User: The target is phytanoyl-CoA dioxygenase from Nostocaceae: MVQMGVDVPFQGSDYQETHRDFRPLFCDEIVTPLYALAVNFPLVEVTSENGPFQMARGTHVLPREEGIRKIAMGEIPMESFYMQPGDVIVRSPLGLHRGSPNQTNQPRPMIVMGYAMHWVHTPKVDLTLPRDYYESLPEKLQQMLRCQVVEQLPKDKVETYINFKY

The starting nanobody, numbered sequentially along its chain: QVKLEESGGGLVQAGRSLRLSCAASEHDPDVYLEGWFRQAPGKERESVAVILVDSGSPSYADSVKGRFTISRDNAKKTLYLQMNSLKPEDTAVYYCAAWLDANAPPDSWGQGTQVTVSS

Predicted structure:
């Protein structure tokens, strides 16, 4: 079960709002077992200057509001992750995280892949591909990708960060 | 840019109470968190309490838990810190702060108000 997206901050980007990728299974006050993974890897070197991914470790086992307050109180740091191409972050989608501003004149593409147990229902499909590109992919990759296939991408579509309000 | 003004500081005897207020000079609907920090002479600034603007959910430093209460008047856009059972170690300059983003350093700070607790 695979879901894929890309975060591409450009020069002049701002902080992404702190968020989770998924809601807890029951309610915000109940810690849920690990049922999904998010995998992040960059296509370029990630430095302190080009919008590093930031995450607050251990917040995946906290209610959202408690995690936010602990970050604000300075009890849990929001850590930046500096990476080379080939480095990978494997994380809980319930961990509080954000993208930071890109201060350089080069984009910083970061692939995000979602994995979940087969019983997890994710009705929204984040990835949209043109049919000619999709059909040019290896058959194994076509079977693995969860995407919408369209004849043409909408004009002027630019998405720099996926916005989740969990 | 949110501009913040603290009031309510002063000299008070140990065991007594003070209430600090923090008023925003301009409304910003994007304010996400508000909080109180303090800095004693020769010490680093430390967090005292924070509150989520929407839910009103607070957190406190262990040193003030049970004695201090953070609150907000949403209609007046005013942040409060009720400080009960004051101790000499509470002596500090108190600052209010506001966040537009939960994970950034505070975007705005007040000028500070002195609280002095005498024995």
């Amino acid at each position: 079960m695979v879901q894929m997206g890309v975060d591409v901050p450009f020069q002049g980007s701002d902080y992404q709002e702190t968020h989770r990728d998924f809601r807890p299974l029951f309610c915000d006050e109940i810690v849920t077992p690990l049922y999904a993974l998010a995998v992040n890897f960059p296509l370029v070197e990630v430095t302190s200057e080009n919008g590093p991914f930031q995450m607050a470790r251990g917040t995946h086992v906290l209610p959202r509001e408690e995690g936010i307050r602990k970050i604000a109180m300075g009890e849990i740091p929001m850590e930046s992750f500096y990476m080379q191409p080939g480095d990978v972050i494997v994380r809980s989608p319930l961990g509080l995280h954000r993208g930071s501003p890109n201060q350089t004149n080069q984009p910083r593409p970061m692939i995000v892949m979602g994995y979940a147990m087969h019983w997890v229902h994710t009705p929204k499909v984040d990835l949209t591909l043109p049919r000619d590109y999709y059909e040019s992919l290896p058959e194994k990759l076509q079977q693995m990708l969860r995407c919408q296939v369209v004849e043409q991408l909408p004009k002027d579509k630019v998405e720099t960060y996926i916005n989740f309000k969990y | 840019q949110v501009k913040l003004e603290e009031s309510g500081g002063g000299l008070v005897q140990a065991g007594r109470s003070l209430r600090l207020s923090c008023a925003a000079s301009e409304h910003d609907p994007d304010v996400y968190l508000e909080g109180w920090f303090r800095q004693a002479p020769g010490k680093e600034r430390e967090s005292v309490a924070v509150i989520l603007v929407d839910s009103g959910s607070p957190s406190y430093a262990d040193s003030v838990k049970g004695r201090f209460t953070i609150s907000r008047d949403n209609a007046k856009k005013t942040l409060y810190l009720q400080m009960n059972s004051l101790k000499p170690e509470d002596t500090a300059v108190y600052y209010c702060a506001a966040w537009l983003d939960a994970n950034a350093p505070p975007d705005s700070w007040g000028q500070g108000t002195q609280v002095t607790v005498s024995s």

Reply: Every structure and binding outcome here is a prediction from modelled complexes, not a measurement.

User: What does A to P at position 102 of the binder do?

Reply: The mutant comes out ahead in the prediction and becomes the baseline. In CDR3, A102 rests against the target's I68. Proline keeps that contact and adds packing and a backbone hydrogen bond with the target's T18, perhaps by steadying the loop.

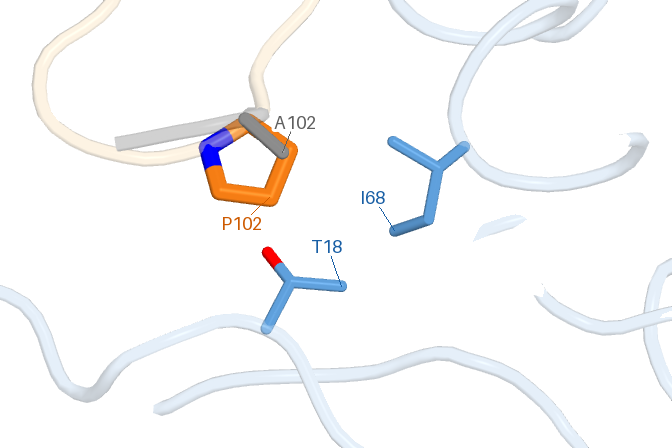
A to P at 102 beside T18 and I68, with the old side chain gray, the new one orange and target residues blue. Here and below, any dashes link polar atoms that lie close in one sampled model; the description keeps to bonds found in a majority of the models.

User: And N to D at position 103?

Reply: It is inferior by the score and is dropped. This CDR3 asparagine only grazes the target's I71, A72 and R98. Aspartate brushes Y15 through T18 and R98 without forming a salt bridge, so its charge seems to lack a firm partner.

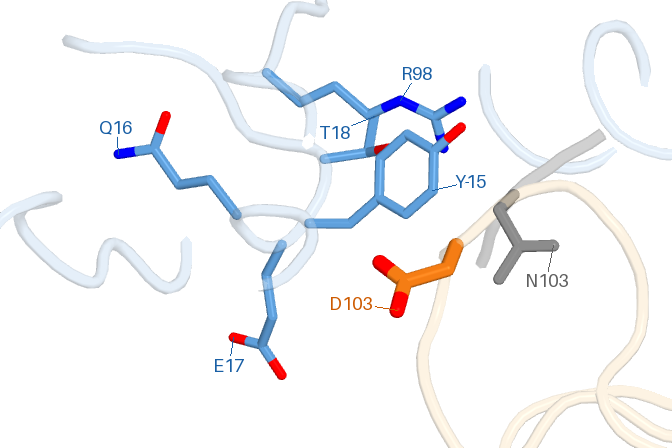
N to D at 103 near target Y15, T18 and R98, with the old binder overlaid on the new pose.

User: What about L to P at position 52?

Reply: The modelled interface deteriorates sharply, so leucine stays. L52, in CDR2, lies against the target's E65 and R69, whereas the mutant cannot be placed reliably. Proline may both remove that packing and distort the backbone.

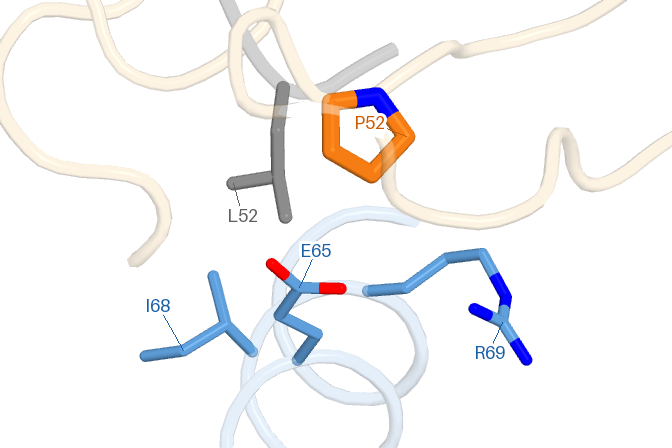
L to P at 52 beside target E65, I68 and R69.

User: How about V to I at position 31 with A to N at 104?

Reply: The modelled interface improves, and both mutations enter the baseline. Position 31, in CDR1, has no lasting target contact either way. In CDR3, A104 skims the target's I71, and asparagine skims G74 as well. Such faint contacts do not explain the gain.

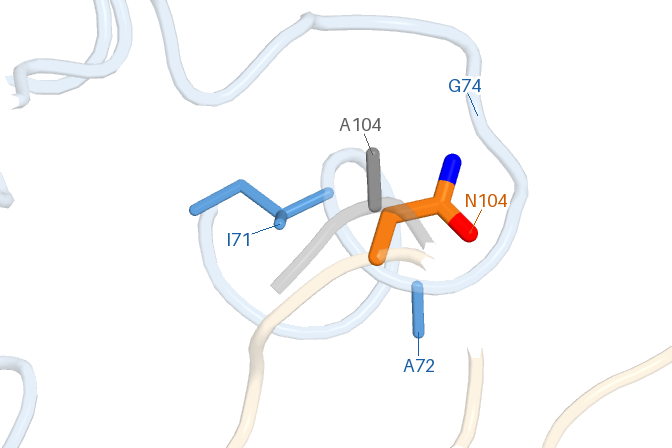
A to N at 104 near target I71, A72 and G74.

User: Now Y to I at position 32, V to A at 50 and N to Y at 103?

Reply: This mutant falls far behind in the prediction and is discarded. In CDR1, Y32 hydrogen-bonds to the target's R64 and leans on I68; isoleucine does neither. Shrinking V50 in CDR2 gives up the target's R69 and A72, leaving M73. Y103 trades R98 for T18, I68 and I71. The binder shifts, and its D101 and P102 lose contacts with T18, but no single mutation can be blamed.

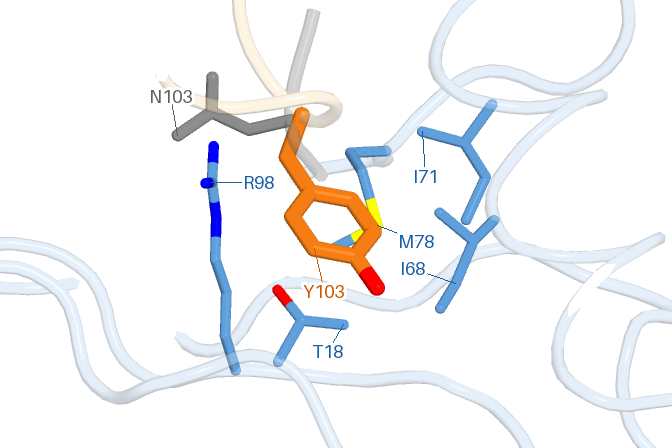
N to Y at 103 among target T18, I68, I71 and R98.

User: And V to I at position 50 with S to N at 59?

Reply: The pair is greatly inferior by the score, and neither is kept. V50 nestles against the target's R69, A72 and M73, while S59, also in CDR2, hydrogen-bonds to R69. The mutant has no dependable placement, possibly because one or both larger side chains crowd this helix.

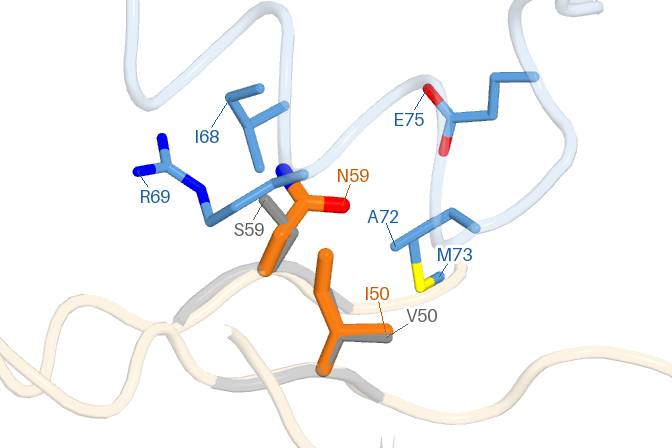
V to I at 50 and S to N at 59 near target R69, A72 and M73, overlaid on the earlier pose.

User: What happens with L to F at position 52, S to D at 55 and D to A at 101?

Reply: The modelled interface deteriorates badly, and the baseline stands. F52 adds the target's I68 to leucine's contacts, but D55 in CDR2 loses serine's hydrogen bond to the target's E65, which may repel it. In CDR3, alanine forfeits D101's hydrogen bonds to the target's T18 and salt bridge with R98. The binder shifts, gaining contacts through P102 and N104 but losing others through Y32, V50 and S57.

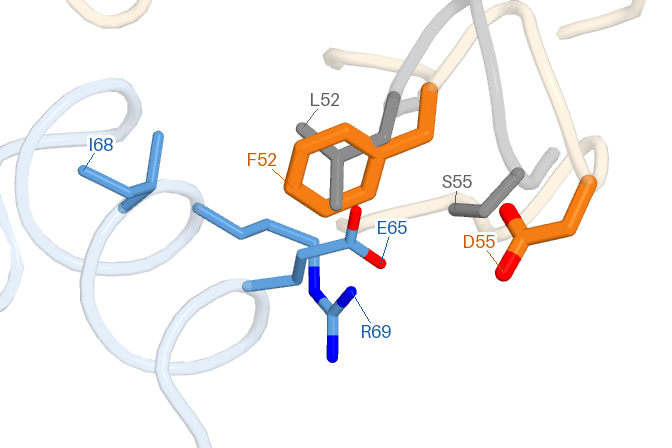
L to F at 52 and S to D at 55 beside target E65, I68 and R69.

User: What about P to T at position 58, N to D at 103 and P to Q at 105?

Reply: This mutant is superior by the score, and all three carry forward. T58, in CDR2, keeps the backbone hydrogen bond to the target's R69, and CDR3 position 105 remains without a stable contact. D103 turns asparagine's packing against the target's R98 into a salt bridge. The binder's S57 gains a hydrogen bond to R69, and N104 bonds to the target backbone at I71 and I76, though V50 loses A72. Since D103 fared worse earlier, its value probably depends on the surrounding residues.

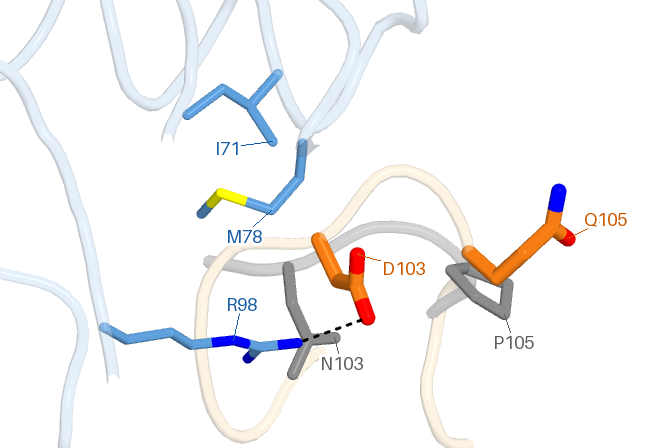
N to D at 103 and P to Q at 105 near target I71, M78 and R98.

User: And P to R at position 102?

Reply: Arginine comes out behind in the prediction, so proline remains. It gives up packing against the target's T18 and I68 and a backbone bond to R98, instead touching E17 and hydrogen-bonding to T18. Its charge sits near the target's R64, a likely source of repulsion. The binder's Y32 loses its bond to R64, and D101 its bonds to T18.

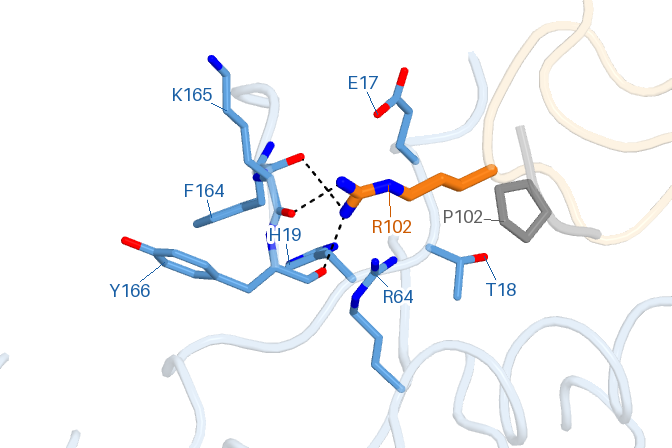
P to R at 102 near target E17, T18 and R64, with the old binder overlaid on the new pose.

User: How about D to G at position 30, D to S at 54 and P to A at 102?

Reply: The prediction is about level, and the baseline is unchanged. Positions 30 in CDR1 and 54 in CDR2 have no consistent target contact before or after. Alanine, like proline, sits against the target's T18 and I68, with its backbone bonding to T18 instead of R98. Proline's earlier advantage may therefore depend on context.

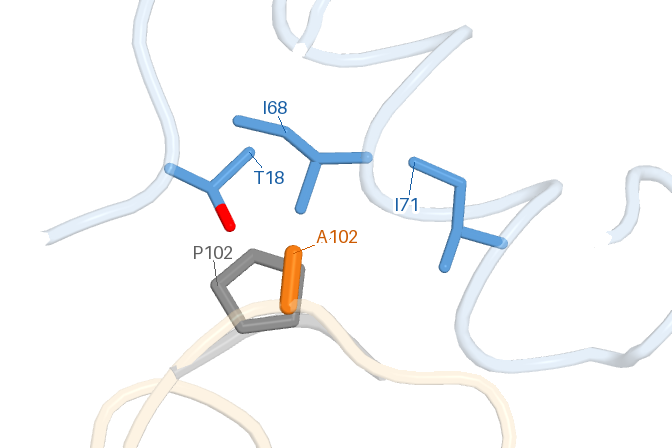
P to A at 102 beside target T18, I68 and I71.

User: What does S to G at position 59 do?

Reply: The modelled interface holds roughly steady, and serine is retained. Glycine loses the hydrogen bond and packing with the target's R69, only brushing it and M73. That bond seems dispensable, perhaps because the binder's S57 and T58 also hold R69.

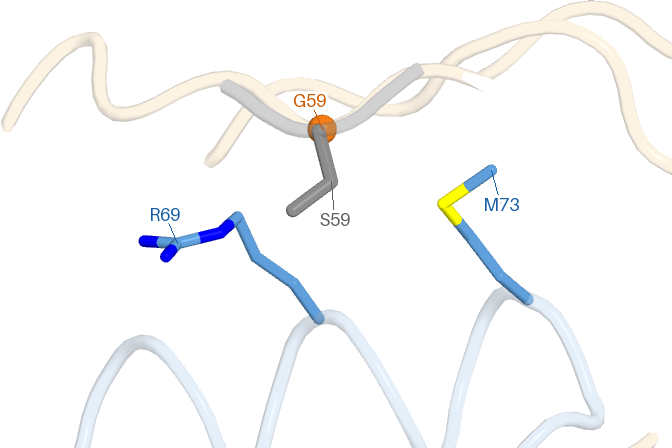
S to G at 59 near target R69 and M73.

User: And N to L at position 104?

Reply: Leucine is inferior by the score and is set aside. N104 hydrogen-bonds to the target backbone at I71, I76 and M78 and rests against P77 and M78. Leucine's side chain cannot hydrogen-bond, and it settles against T18, I68 and I71. The binder's D101 also loses its bonds to T18 and R98. New contacts through S57, P102 and D103 apparently fail to compensate.

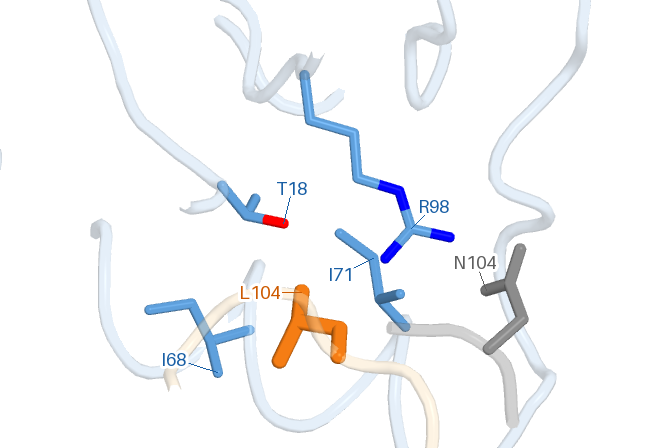
N to L at 104 near target T18, I68 and I71, with the old binder overlaid on the new pose.

User: What about T to R at position 58 with D to R at 103?

Reply: The mutant comes out behind in the prediction and is not adopted. R58 preserves the backbone bond to the target's R69. R103 hydrogen-bonds to the target's Y15 but replaces the salt bridge with a positive charge beside R98. That reversal is a plausible cause, although the mutations are not separated.

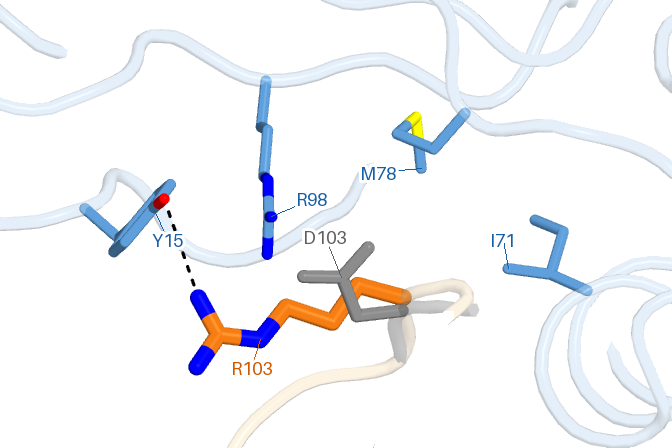
D to R at 103 near target Y15, M78 and R98.

User: Now L to D at position 52, D to E at 101 and D to T at 103?

Reply: The modelled interface deteriorates severely, with no trustworthy placement, so none is kept. Position 52 trades leucine's packing for a negative charge near the target's E65. Glutamate may be too long for D101's bonds to the target's T18 and R98, and threonine cannot make D103's salt bridge. Any of these could contribute.

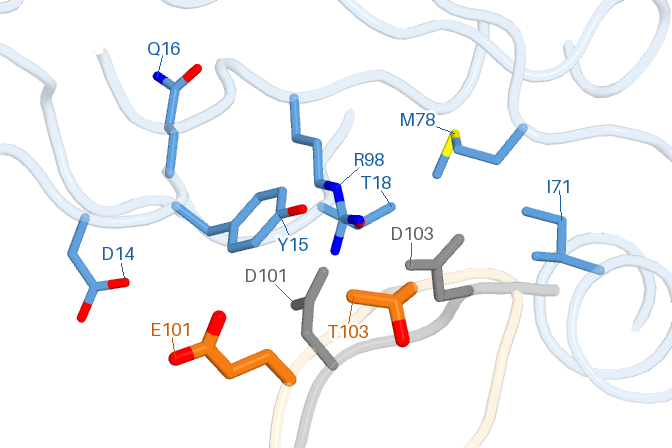
D to E at 101 and D to T at 103 near target T18 and R98, overlaid on the earlier pose.

User: And V to L at position 50?

Reply: It lands far behind in the prediction, and valine stays. Leucine still touches the target's R69 and M73, but the binder's framework S47 loses its hydrogen bond to the M73 backbone, while L52 and S57 lose contacts with R69. The longer side chain probably displaces its neighbours.

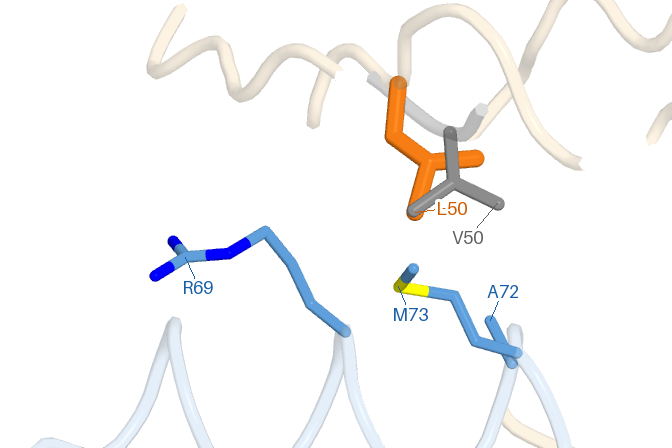
V to L at 50 beside target R69, A72 and M73.

User: How about L to A at position 33 with L to N at 52?

Reply: This mutant is markedly inferior by the score and is rejected. L33, in CDR1, touches the target's A72, and L52 covers E65, I68 and R69. With a smaller residue and a polar one, the binder finds no convincing position, plausibly through lost hydrophobic packing.

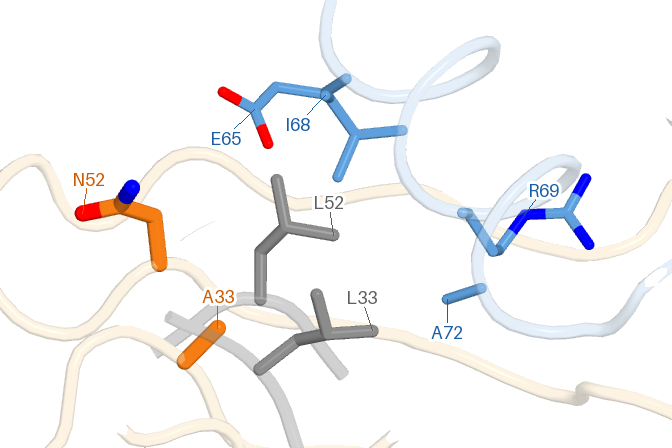
L to A at 33 and L to N at 52 near target E65, I68, R69 and A72.

User: Which design is best overall?

Reply: The one carrying I31, T58, P102, D103, N104 and Q105. It is far ahead of the start in the prediction, with a moderately confident interface: QVKLEESGGGLVQAGRSLRLSCAASEHDPDIYLEGWFRQAPGKERESVAVILVDSGSTSYADSVKGRFTISRDNAKKTLYLQMNSLKPEDTAVYYCAAWLDPDNQPDSWGQGTQVTVSS

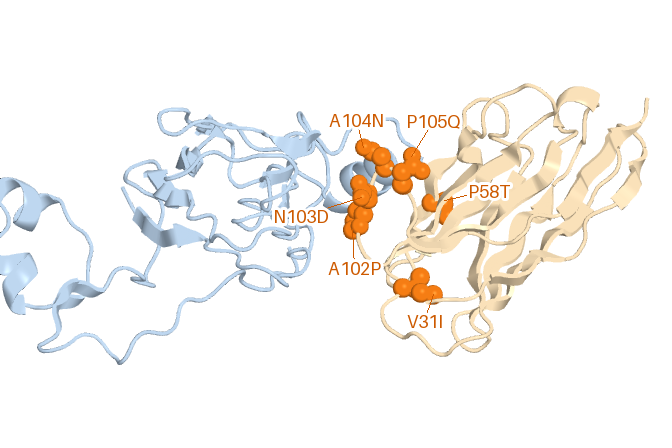
The final complex, with the target pale blue, the binder pale orange and side chains that differ from the start as orange spheres.

User: What does this target want from a binder?

Reply: Along the target helix from R64 to M73, the predictions favor closely fitted hydrophobic side chains, particularly the binder's V50 and L52, with Y32, L33 and W99 adding packing. Hydrogen bonds surround them: Y32 to the target's R64, S47 to the M73 backbone, S55 and S57 to E65, and S57 and the backbone at 58 to R69. Position 59 tolerates glycine.

In CDR3, they favor aspartate at 101 for the target's T18 and R98, a compact residue at 102, aspartate at 103 where it can pair with R98, and asparagine at 104 to bond with the target backbone.

They disfavor leucine at 50 or 104, proline at 52 and arginine at 102. On weaker evidence from combined mutations, they also argue against other sizes at 50, polar residues at 52, negative charge near the target's E65 and positive charge beside its R98.